# An antibody Fv against archaeal RNA polymerase subunit H

The target is subunit H of an archaeal DNA-directed RNA polymerase, and the binder is an antibody Fv.

Target sequence: MPDKKAPEHELIPEHSIISKKEGEEILSTYKVSRLQIPKIKAKDAALDGMGAKAGDIVKVTRADGSVNYRLVV

Starting design: VH: QVQLQQPGAELVKPGASVKLSCKASGYTSTNYLIHWVKQRPGRGLEWIGRINHEKGIAAYNEKFKSKATLTVDKPSSTAYMALSSLTSADSAVYYCARNENGSPIQFPYWGQGTTLTVSS VL: QAVVTQESALTTSPGETVTLTCRSSTGAVTTSDQVNWVQEKPDHLFTGLIGGISYRVPGVPARFSGSLIGDKAALTITGGQTEDEAIYFCALEIDDGWVFGGGTKLTVL

Modelled complex:
């Protein structure tokens, strides 16, 4: 796993690239296509050092445990 | 059938506190969020905050941090919003709304609202 | 403090297409944003319509669609019906919270 270079701060939610299998499960659960997921750019500072590439799905987890998903573009 | 039950009305005096309830039924999942929303006539909707039912951890609109406290009672599937130091500005209809955690849909299901009247 | 702006009122007719918009004071609404639309009918009957930007809540009629138009989020009702007369609110996620627009009163004549 690449080292995180982004500052750790409560105002920056945790971002993690999920596996292809988990991504398929999430799309099936919510009955949505990849095109319907909100986007995040591969160069976004929140993804720095993670090796994110277009087509990856990123799980965003906030301090209260709320979760959302984004498609890397 | 998803339902969120709220009391219809609450009448309280200025300076008092009140605890508004939102009971969820018809659900099998515990991994959901409850949002709280304030509506005053002619003033639209204001998001107060949300609470993660499973974790019991809340996030607040900064405007409401000193006014509202969100809690949950997991055995009864009931979310609560306590409002303190009540004034006439707190007279409003208060809604809860529920979504599945991880869903892009944040406000699919709403309670019928509790009308809070703060009267001297 | 972020402000979310909607048309205050719009009028349409049965069978017509109408588009409601939702603008943020913080900048353009993009595919990176979280947009939700809700409907209020008398007496305080709120139901969700759209989440994500374009995800229709299960059970919402297909005539409701969400999109981006220019710098704004949009709700389009294609082939509007008399029961669509309601107040429509958008909500945008800003700074880990939600900001609702002022609501659009849609009249169907």
């Amino acid at each position: 796993m690449p080292d995180k270079k982004a500052p750790e701060h409560e105002l920056i939610p945790e971002h993690s690239i999920i596996s292809k299998k988990e991504g398929e499960e999430i799309l099936s659960t919510y009955k949505v296509s990849r095109l319907q997921i909100p986007k995040i750019k591969a160069k976004d500072a929140a993804l720095d050092g993670m090796g994110a590439k277009a087509g990856d799905i990123v799980k965003v987890t906030r301090a209260d445990g709320s979760v959302n998903y984004r498609l890397v573009v | 059938q998803v339902q969120l039950q709220q009391p219809g009305a609450e009448l309280v005096k200025p300076g008092a506190s009140v605890k508004l309830s939102c009971k969820a039924s018809g659900y099998t999942s515990t991994n959901y969020l409850i949002h709280w929303v304030k509506q005053r006539p002619g003033r639209g909707l204001e998001w107060i905050g949300r609470i993660n039912h499973e974790k019991g951890i809340a996030a607040y609109n900064e405007k409401f941090k000193s006014k509202a406290t969100l809690t949950v009672d997991k055995p009864s599937s009931t979310a609560y919003m306590a409002l303190s130091s009540l004034t006439s500005a707190d007279s409003a209809v208060y809604y809860c709304a529920r979504n599945e955690n991880g869903s892009p849909i944040q406000f699919p299901y709403w309670g019928q609202g509790t009308t809070l009247t703060v009267s001297s | 403090q972020a402000v979310v702006t909607q048309e205050s009122a719009l009028t349409t007719s049965p069978g017509e297409t109408v588009t409601l918009t939702c603008r943020s004071s913080t900048g353009a609404v993009t595919t990176s944003d979280q947009v939700n639309w809700v409907q209020e009918k008398p007496d305080h009957l709120f139901t969700g319509l759209i989440g994500g930007i374009s995800y229709r809540v299960p059970g919402v009629p297909a005539r409701f669609s969400g999109s981006l138009i220019g710098d704004k989020a949009a709700l389009t009702i294609t082939g509007g019906q008399t029961e669509d007369e309601a107040i429509y609110f958008c909500a945008l996620e800003i700074d880990d919270g939600w900001v609702f627009g002022g609501g659009t009163k849609l009249t169907v004549l």

Structures and outcomes alike come from computation, not from an assay. Residues are numbered sequentially along each chain, without an antibody numbering scheme.

The heavy chain sits over the target's turn and strand from D64 to V67. In CDR-H2, heavy R50 forms a salt bridge with target D64, while in CDR-H3, heavy N101 and G102 hydrogen-bond to the target backbone. Light T31 and S32 hold the backbone of target K39, light E93 and D96 pair with target R62, and light Y55 rests on target V32 and Q36.

Each round makes substitutions in the parent sequence, the best design so far, and is judged against it.

## Round 1: heavy K55R

Heavy K55, which lies against target G65, becomes arginine. The model predicts essentially unaltered binding, and the parent sequence stays. Arginine rests on the same glycine, suggesting that either long, basic side chain serves here.

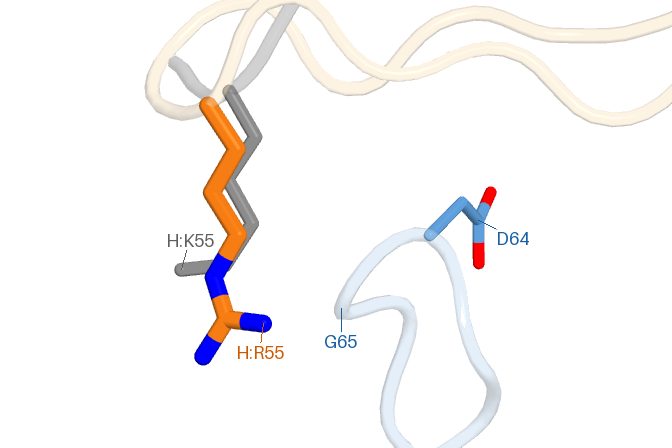
Heavy K55R beside target D64 and G65, with the old side chain gray, the new one orange and target residues blue. Dashes in these pictures mark polar contacts in a single prediction; the discussion ignores those that don't recur across predictions.

## Round 2: heavy N101G, light E93W and D96E

Glycine replaces heavy N101, which hydrogen-bonds to target Y30, G65 and V67. Light E93 and D96, both paired with target R62, become tryptophan and glutamate. The predicted verdict is a large loss, and the set is dropped. No reliable pose emerges. Removing the asparagine amide or disturbing the salt bridges could each be responsible.

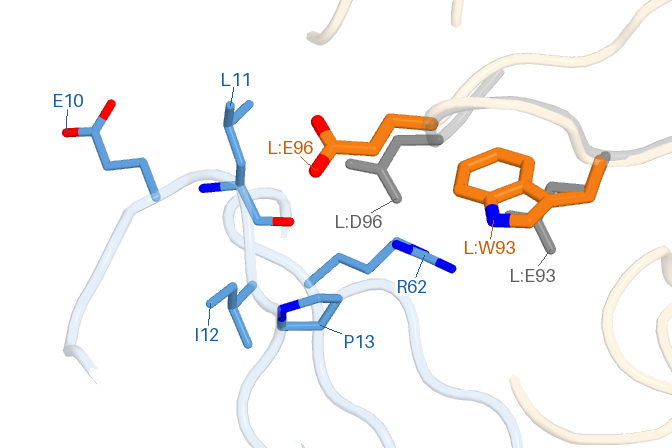
Light E93W and D96E, overlaid on the parent pose near target L11, P13 and R62.

## Round 3: heavy S103F and P104F, light Y55F

Phenylalanine replaces heavy S103, which contacts and hydrogen-bonds to target Y30; heavy P104, which grazes that tyrosine; and light Y55, on target V32 and Q36. The computed call on binding is favorable, and all three substitutions enter the parent sequence.

Heavy F104 now reaches target V32, I37, P38 and Y69. Heavy F103 stays against target Y30 without the hydrogen bond, and light F55 keeps target V32. Covering this largely nonpolar patch plausibly explains the gain, although no substitution is tested separately.

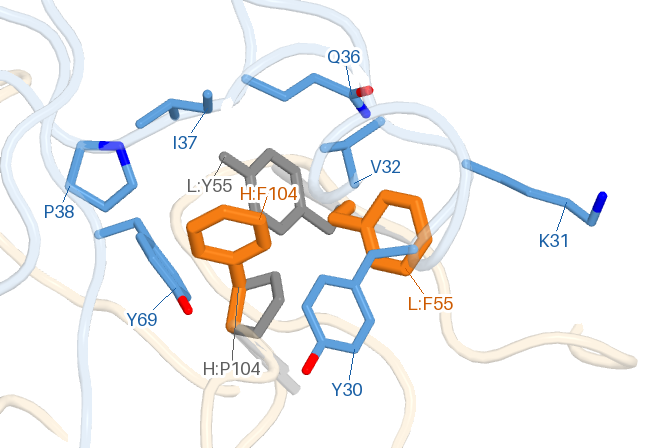
Light Y55F and heavy P104F among target Y30, V32, Q36, I37, P38 and Y69.

## Round 4: heavy L33M and F103N, light E93D

Heavy L33, on target S66, becomes methionine; heavy F103, on target Y30, becomes asparagine; and light E93, paired with target R62, shortens to aspartate. The model predicts impaired binding, so the parent sequence stands.

Both heavy positions keep their partners, but light D93 scarcely reaches target R62. Heavy R50 also loses its hydrogen bond to target S66, and heavy F104 leaves target V32. Light T31 gains contact with target P38, apparently too little to offset these scattered losses.

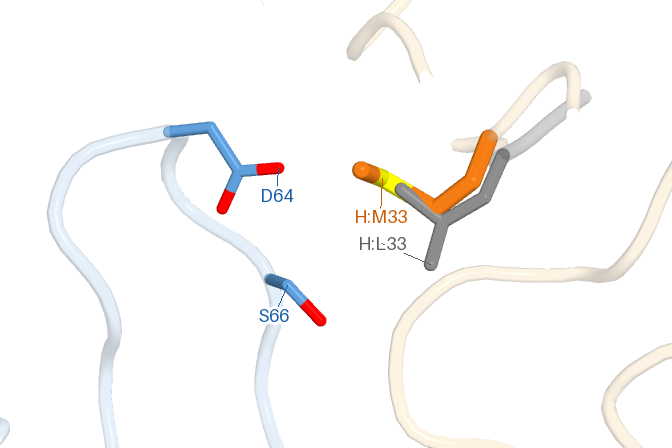
Heavy L33M beside target D64 and S66.

## Round 5: light D33H

Light D33, which only brushes target P38 and R70, becomes histidine. The predicted verdict is neutral, and aspartate is retained. Histidine is just as peripheral, which may explain the tolerance, even though light S32 loses its hydrogen bond to target K39.

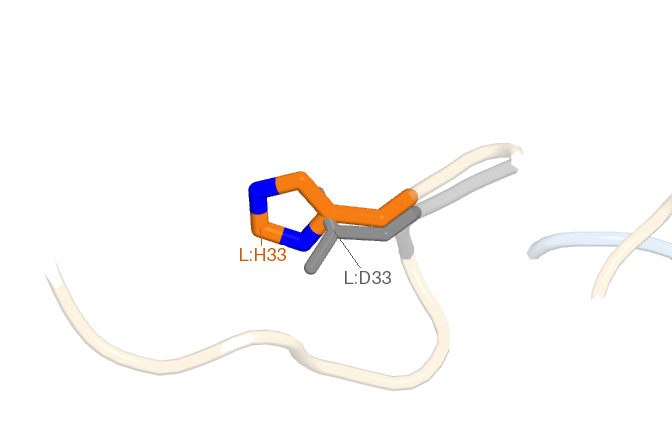
Light D33H, with no target residue near enough to draw.

## Round 6: heavy N101L, light T31P and S54L

Leucine replaces both heavy N101, bonded to target G65 and V67, and light S54, at the fringe of target Q36. Proline replaces light T31, whose backbone pairs with target K39. The computed call is strongly unfavorable, and nothing carries forward. The model finds no convincing placement. Leucine cannot reproduce the amide's hydrogen bonds and proline constrains the backbone, so both chains may lose their footing.

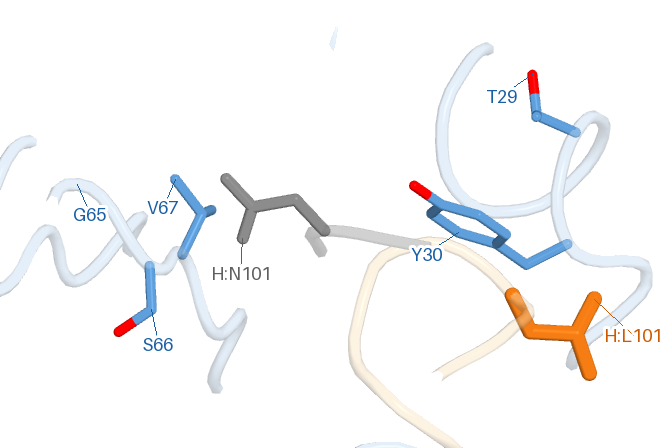
Heavy N101L, overlaid on the parent pose near target Y30, G65, S66 and V67.

## Round 7: heavy N101D, F103W and F104W

Heavy N101, bonded to the target backbone, becomes aspartate. Tryptophan replaces heavy F103, on target Y30, and heavy F104, on the patch around target P38. Modelled binding is severely impaired, and the parent sequence is kept.

Heavy W104 still covers the patch and hydrogen-bonds to the backbone of target Y69, while heavy W103 moves to target V67. Heavy D101, however, merely grazes target Y30. Aspartate lacks asparagine's donor group, a plausible cause, though the bulkier rings may also displace the loop.

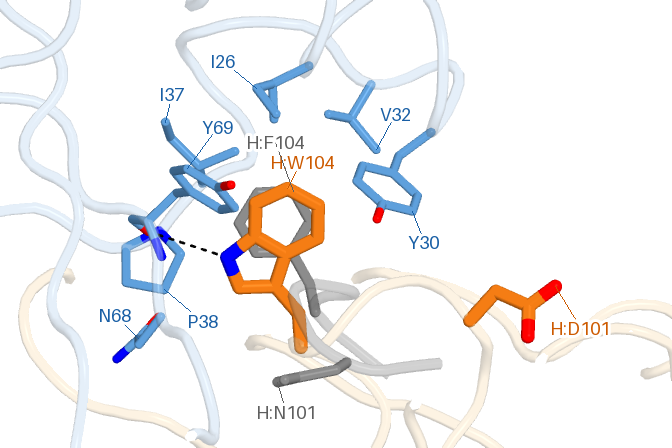
Heavy F104W and N101D with target Y30, V32, I37, P38 and Y69.

## Round 8: heavy A58R, N101G and G102E

Heavy A58, marginally touching target D64, becomes arginine. Heavy N101 and G102, both bonded to the backbone of target V67, become glycine and glutamate. The predicted verdict is a large loss, and the variant is discarded. Its pose is uncertain, perhaps because CDR-H3 can no longer lie closely along the target strand.

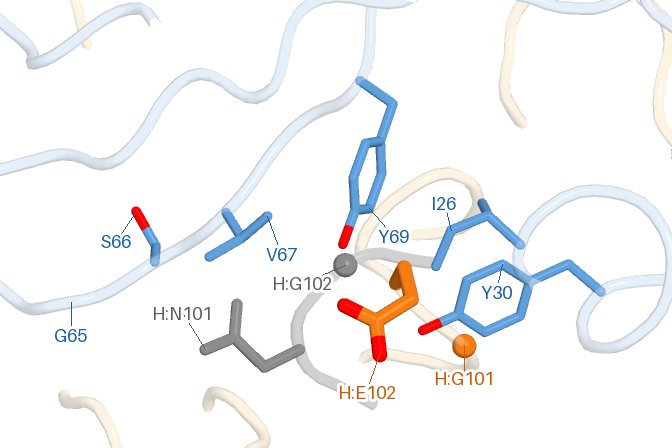
Heavy N101G and G102E, overlaid on the parent pose near target Y30, G65, V67 and Y69.

## Round 9: heavy G102M and F104R, light S54Y

Methionine replaces heavy G102, paired with target V67; arginine replaces heavy F104, on the nonpolar patch; and tyrosine replaces light S54, which skims target Q36. The computed call is strongly unfavorable, so none is adopted. No dependable complex is predicted. Crowding at the strand and placing a charge on a nonpolar surface are both possible causes.

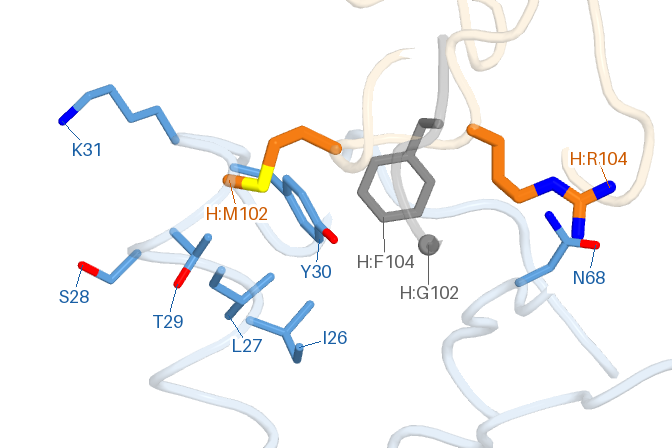
Heavy F104R and G102M, overlaid on the parent pose near target I26, Y30, K31 and N68.

## Round 10: heavy L33F, K55Y and G102T

Heavy L33 and K55, against target S66 and G65 respectively, become phenylalanine and tyrosine. Heavy G102, paired with target V67, becomes threonine. The model predicts greatly impaired binding, and the parent sequence holds. The new contacts cannot be assigned with confidence, but rings and a branched side chain may be too bulky around this turn.

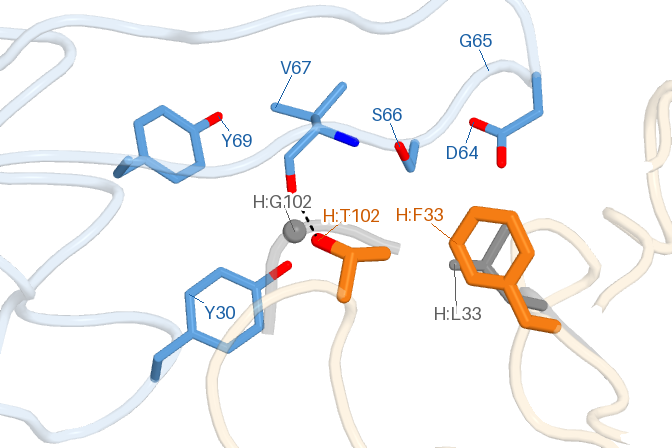
Heavy L33F and G102T with target Y30, D64, G65, S66 and V67.

## Round 11: heavy R50M and F103L, light D96F

Heavy R50 and light D96, salt-bridged to target D64 and R62 respectively, become methionine and phenylalanine. Heavy F103, on target Y30, becomes leucine. The predicted verdict is a steep loss, and the set is rejected. The Fv has no well-defined placement, possibly because the charged turn loses complementary partners on both chains.

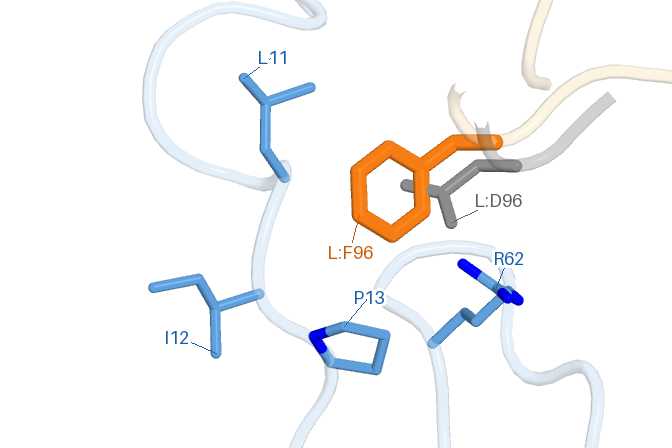
Light D96F near target L11, I12, P13 and R62.

## Round 12: heavy N101Q and F104P, light S32D

Heavy N101, on the target strand, lengthens to glutamine, and heavy F104, on the nonpolar patch, reverts to proline. Light S32, hydrogen-bonded to target K39 and R70, becomes aspartate. The computed call is strongly unfavorable, leaving the parent sequence unchanged. No trustworthy pose results. Glutamine may hold its amide too far out, but the other substitutions disturb separate contact sites and could share the blame.

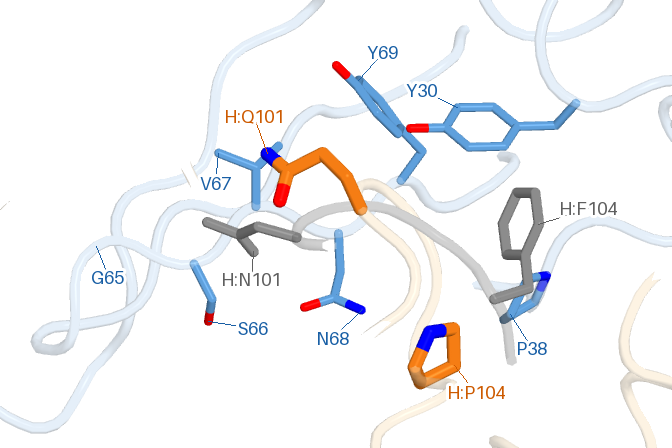
Heavy N101Q and F104P with target Y30, P38, G65, V67 and Y69.

## Round 13: light S32D

Light S32 now becomes aspartate alone, giving up the hydroxyl that bonds to the backbone of target K39. Modelled binding is impaired, and serine stays. Light D32 keeps the backbone hydrogen bond to target R70 but loses the one to target K39. Since that bond also disappears in round 5 without evident cost, aspartate's charge or size probably contributes.

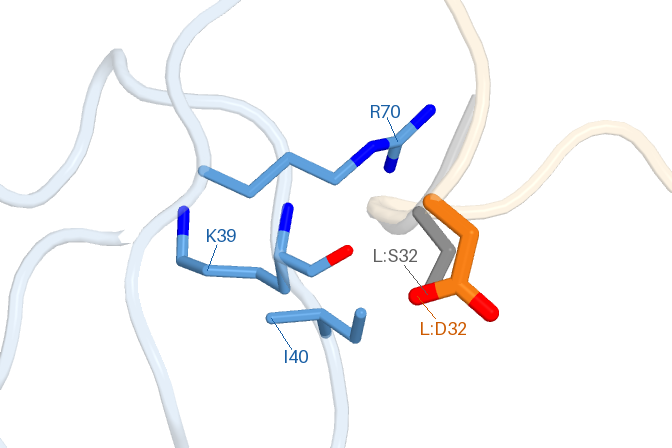
Light S32D beside target K39, I40 and R70.

## Round 14: light Q34N

Light Q34, which rests on target P38, shortens to asparagine. The predicted verdict is a gain, and the substitution joins the parent sequence.

Light N34 makes no consistent target contact here, but other residues adjust. Heavy F103 gains target V32, heavy F104 exchanges target Y69 for Q36, and heavy N52 adds a hydrogen bond to the backbone of target G65. The shorter side chain may let the heavy loops settle more closely.

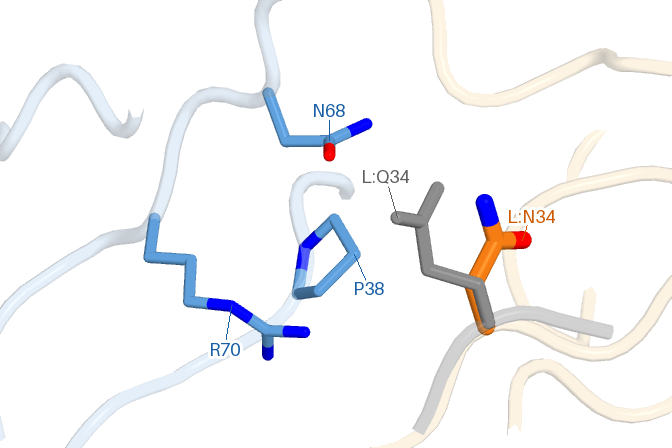
Light Q34N near target P38, N68 and R70.

## Round 15: heavy I57K and N101I, light D33Y

Lysine replaces heavy I57, against target D64; isoleucine replaces heavy N101, bonded to target G65 and V67; and tyrosine replaces light D33, which brushes target P38. The computed call is strongly unfavorable, and the variant is set aside. The model cannot place it reliably. Loss of the asparagine's hydrogen bonds is again a likely contributor.

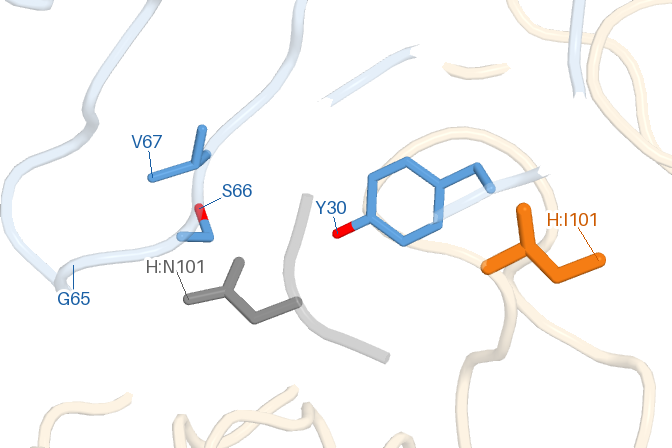
Heavy N101I, overlaid on the parent pose near target Y30, G65, S66 and V67.

## Round 16: light V29I, I53T and G97R

Light V29, I53 and G97, one in each light CDR and none in steady contact with the target, become isoleucine, threonine and arginine. The model predicts improved binding, and all three pass into the parent sequence. The new residues also make no lasting target contact, while light D96 loses some packing against target R62 but keeps the salt bridge. The contacts do not explain this gain.

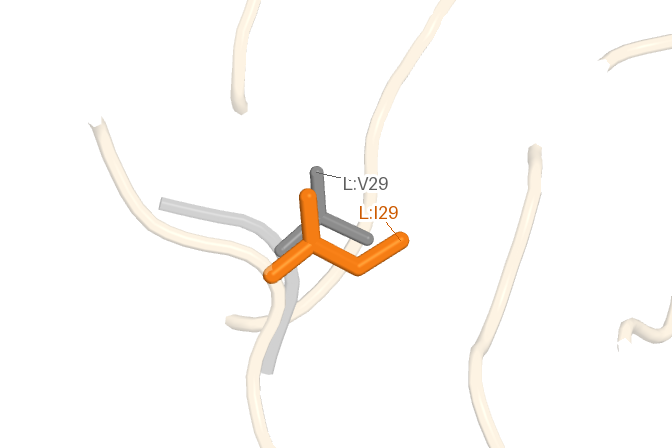
Light V29I, with no target residue near enough to draw.

## Round 17: heavy F104T, light T31V and D96R

Heavy F104, on target V32, Q36, I37 and P38, becomes threonine. Light T31, on target K39, becomes valine, and light D96, paired with target R62, becomes arginine. The predicted verdict is a large loss, and the parent sequence remains.

Light V31 preserves its predecessor's contacts, but heavy T104 reaches only target P38, and light R96 just grazes target P13 and R62. Heavy F103 and light F55 also lose packing. Reduced nonpolar coverage and the charge reversal probably both matter.

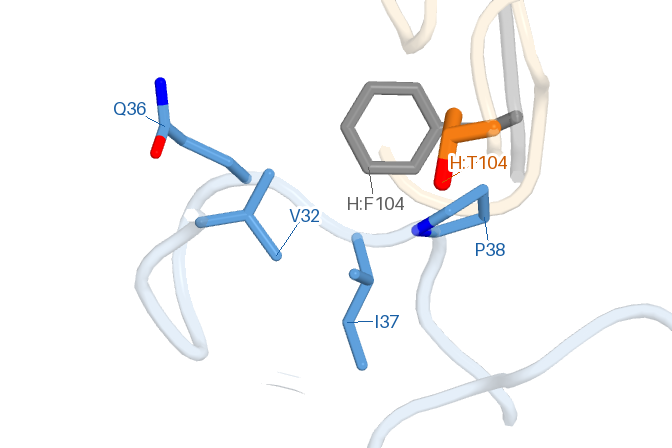
Heavy F104T with target V32, Q36, I37 and P38.

## The final design

The best design comes from round 16 and combines heavy S103F and P104F with light V29I, Q34N, I53T, Y55F and G97R. It is predicted to bind far better than the starting design, with a confidently modelled interface in which light N34 does touch target P38.

Final design: VH: QVQLQQPGAELVKPGASVKLSCKASGYTSTNYLIHWVKQRPGRGLEWIGRINHEKGIAAYNEKFKSKATLTVDKPSSTAYMALSSLTSADSAVYYCARNENGFFIQFPYWGQGTTLTVSS VL: QAVVTQESALTTSPGETVTLTCRSSTGAITTSDNVNWVQEKPDHLFTGLIGGTSFRVPGVPARFSGSLIGDKAALTITGGQTEDEAIYFCALEIDDRWVFGGGTKLTVL

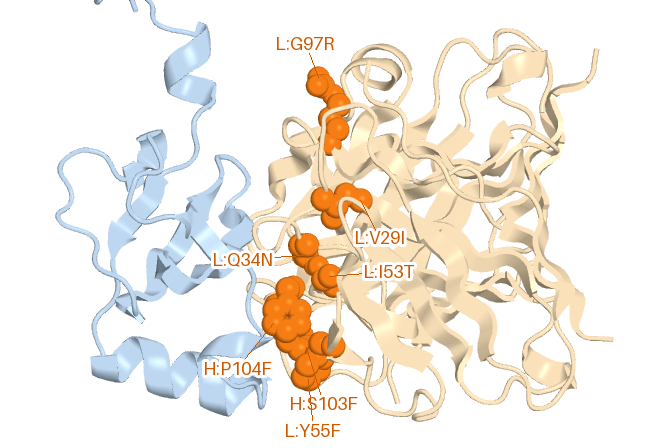
The whole final complex, with the target pale blue, the binder pale orange and side chains that differ from the start as orange spheres.

## What this target wants from a binder

The predictions favor a close polar fit along target G65 to V67, supplied by the amide of heavy N101 and the backbone of heavy G102. Every variant altering either residue fares far worse, although each carries other substitutions too.

Beside that strand, they favor phenylalanines at heavy 103, heavy 104 and light 55, which together cover target Y30, V32 and Q36 to P38. At the charged turn, they favor keeping heavy R50 opposite target D64 and light D96 opposite target R62. Near target P38 and K39, where light T31 pairs backbone to backbone, single substitutions support serine over aspartate at light 32 and asparagine over glutamine at light 34.

Heavy 55 tolerates arginine and light 33 tolerates histidine. The predictions discourage combinations that crowd the strand, remove or reverse the salt bridges, or put small or charged side chains over the nonpolar patch.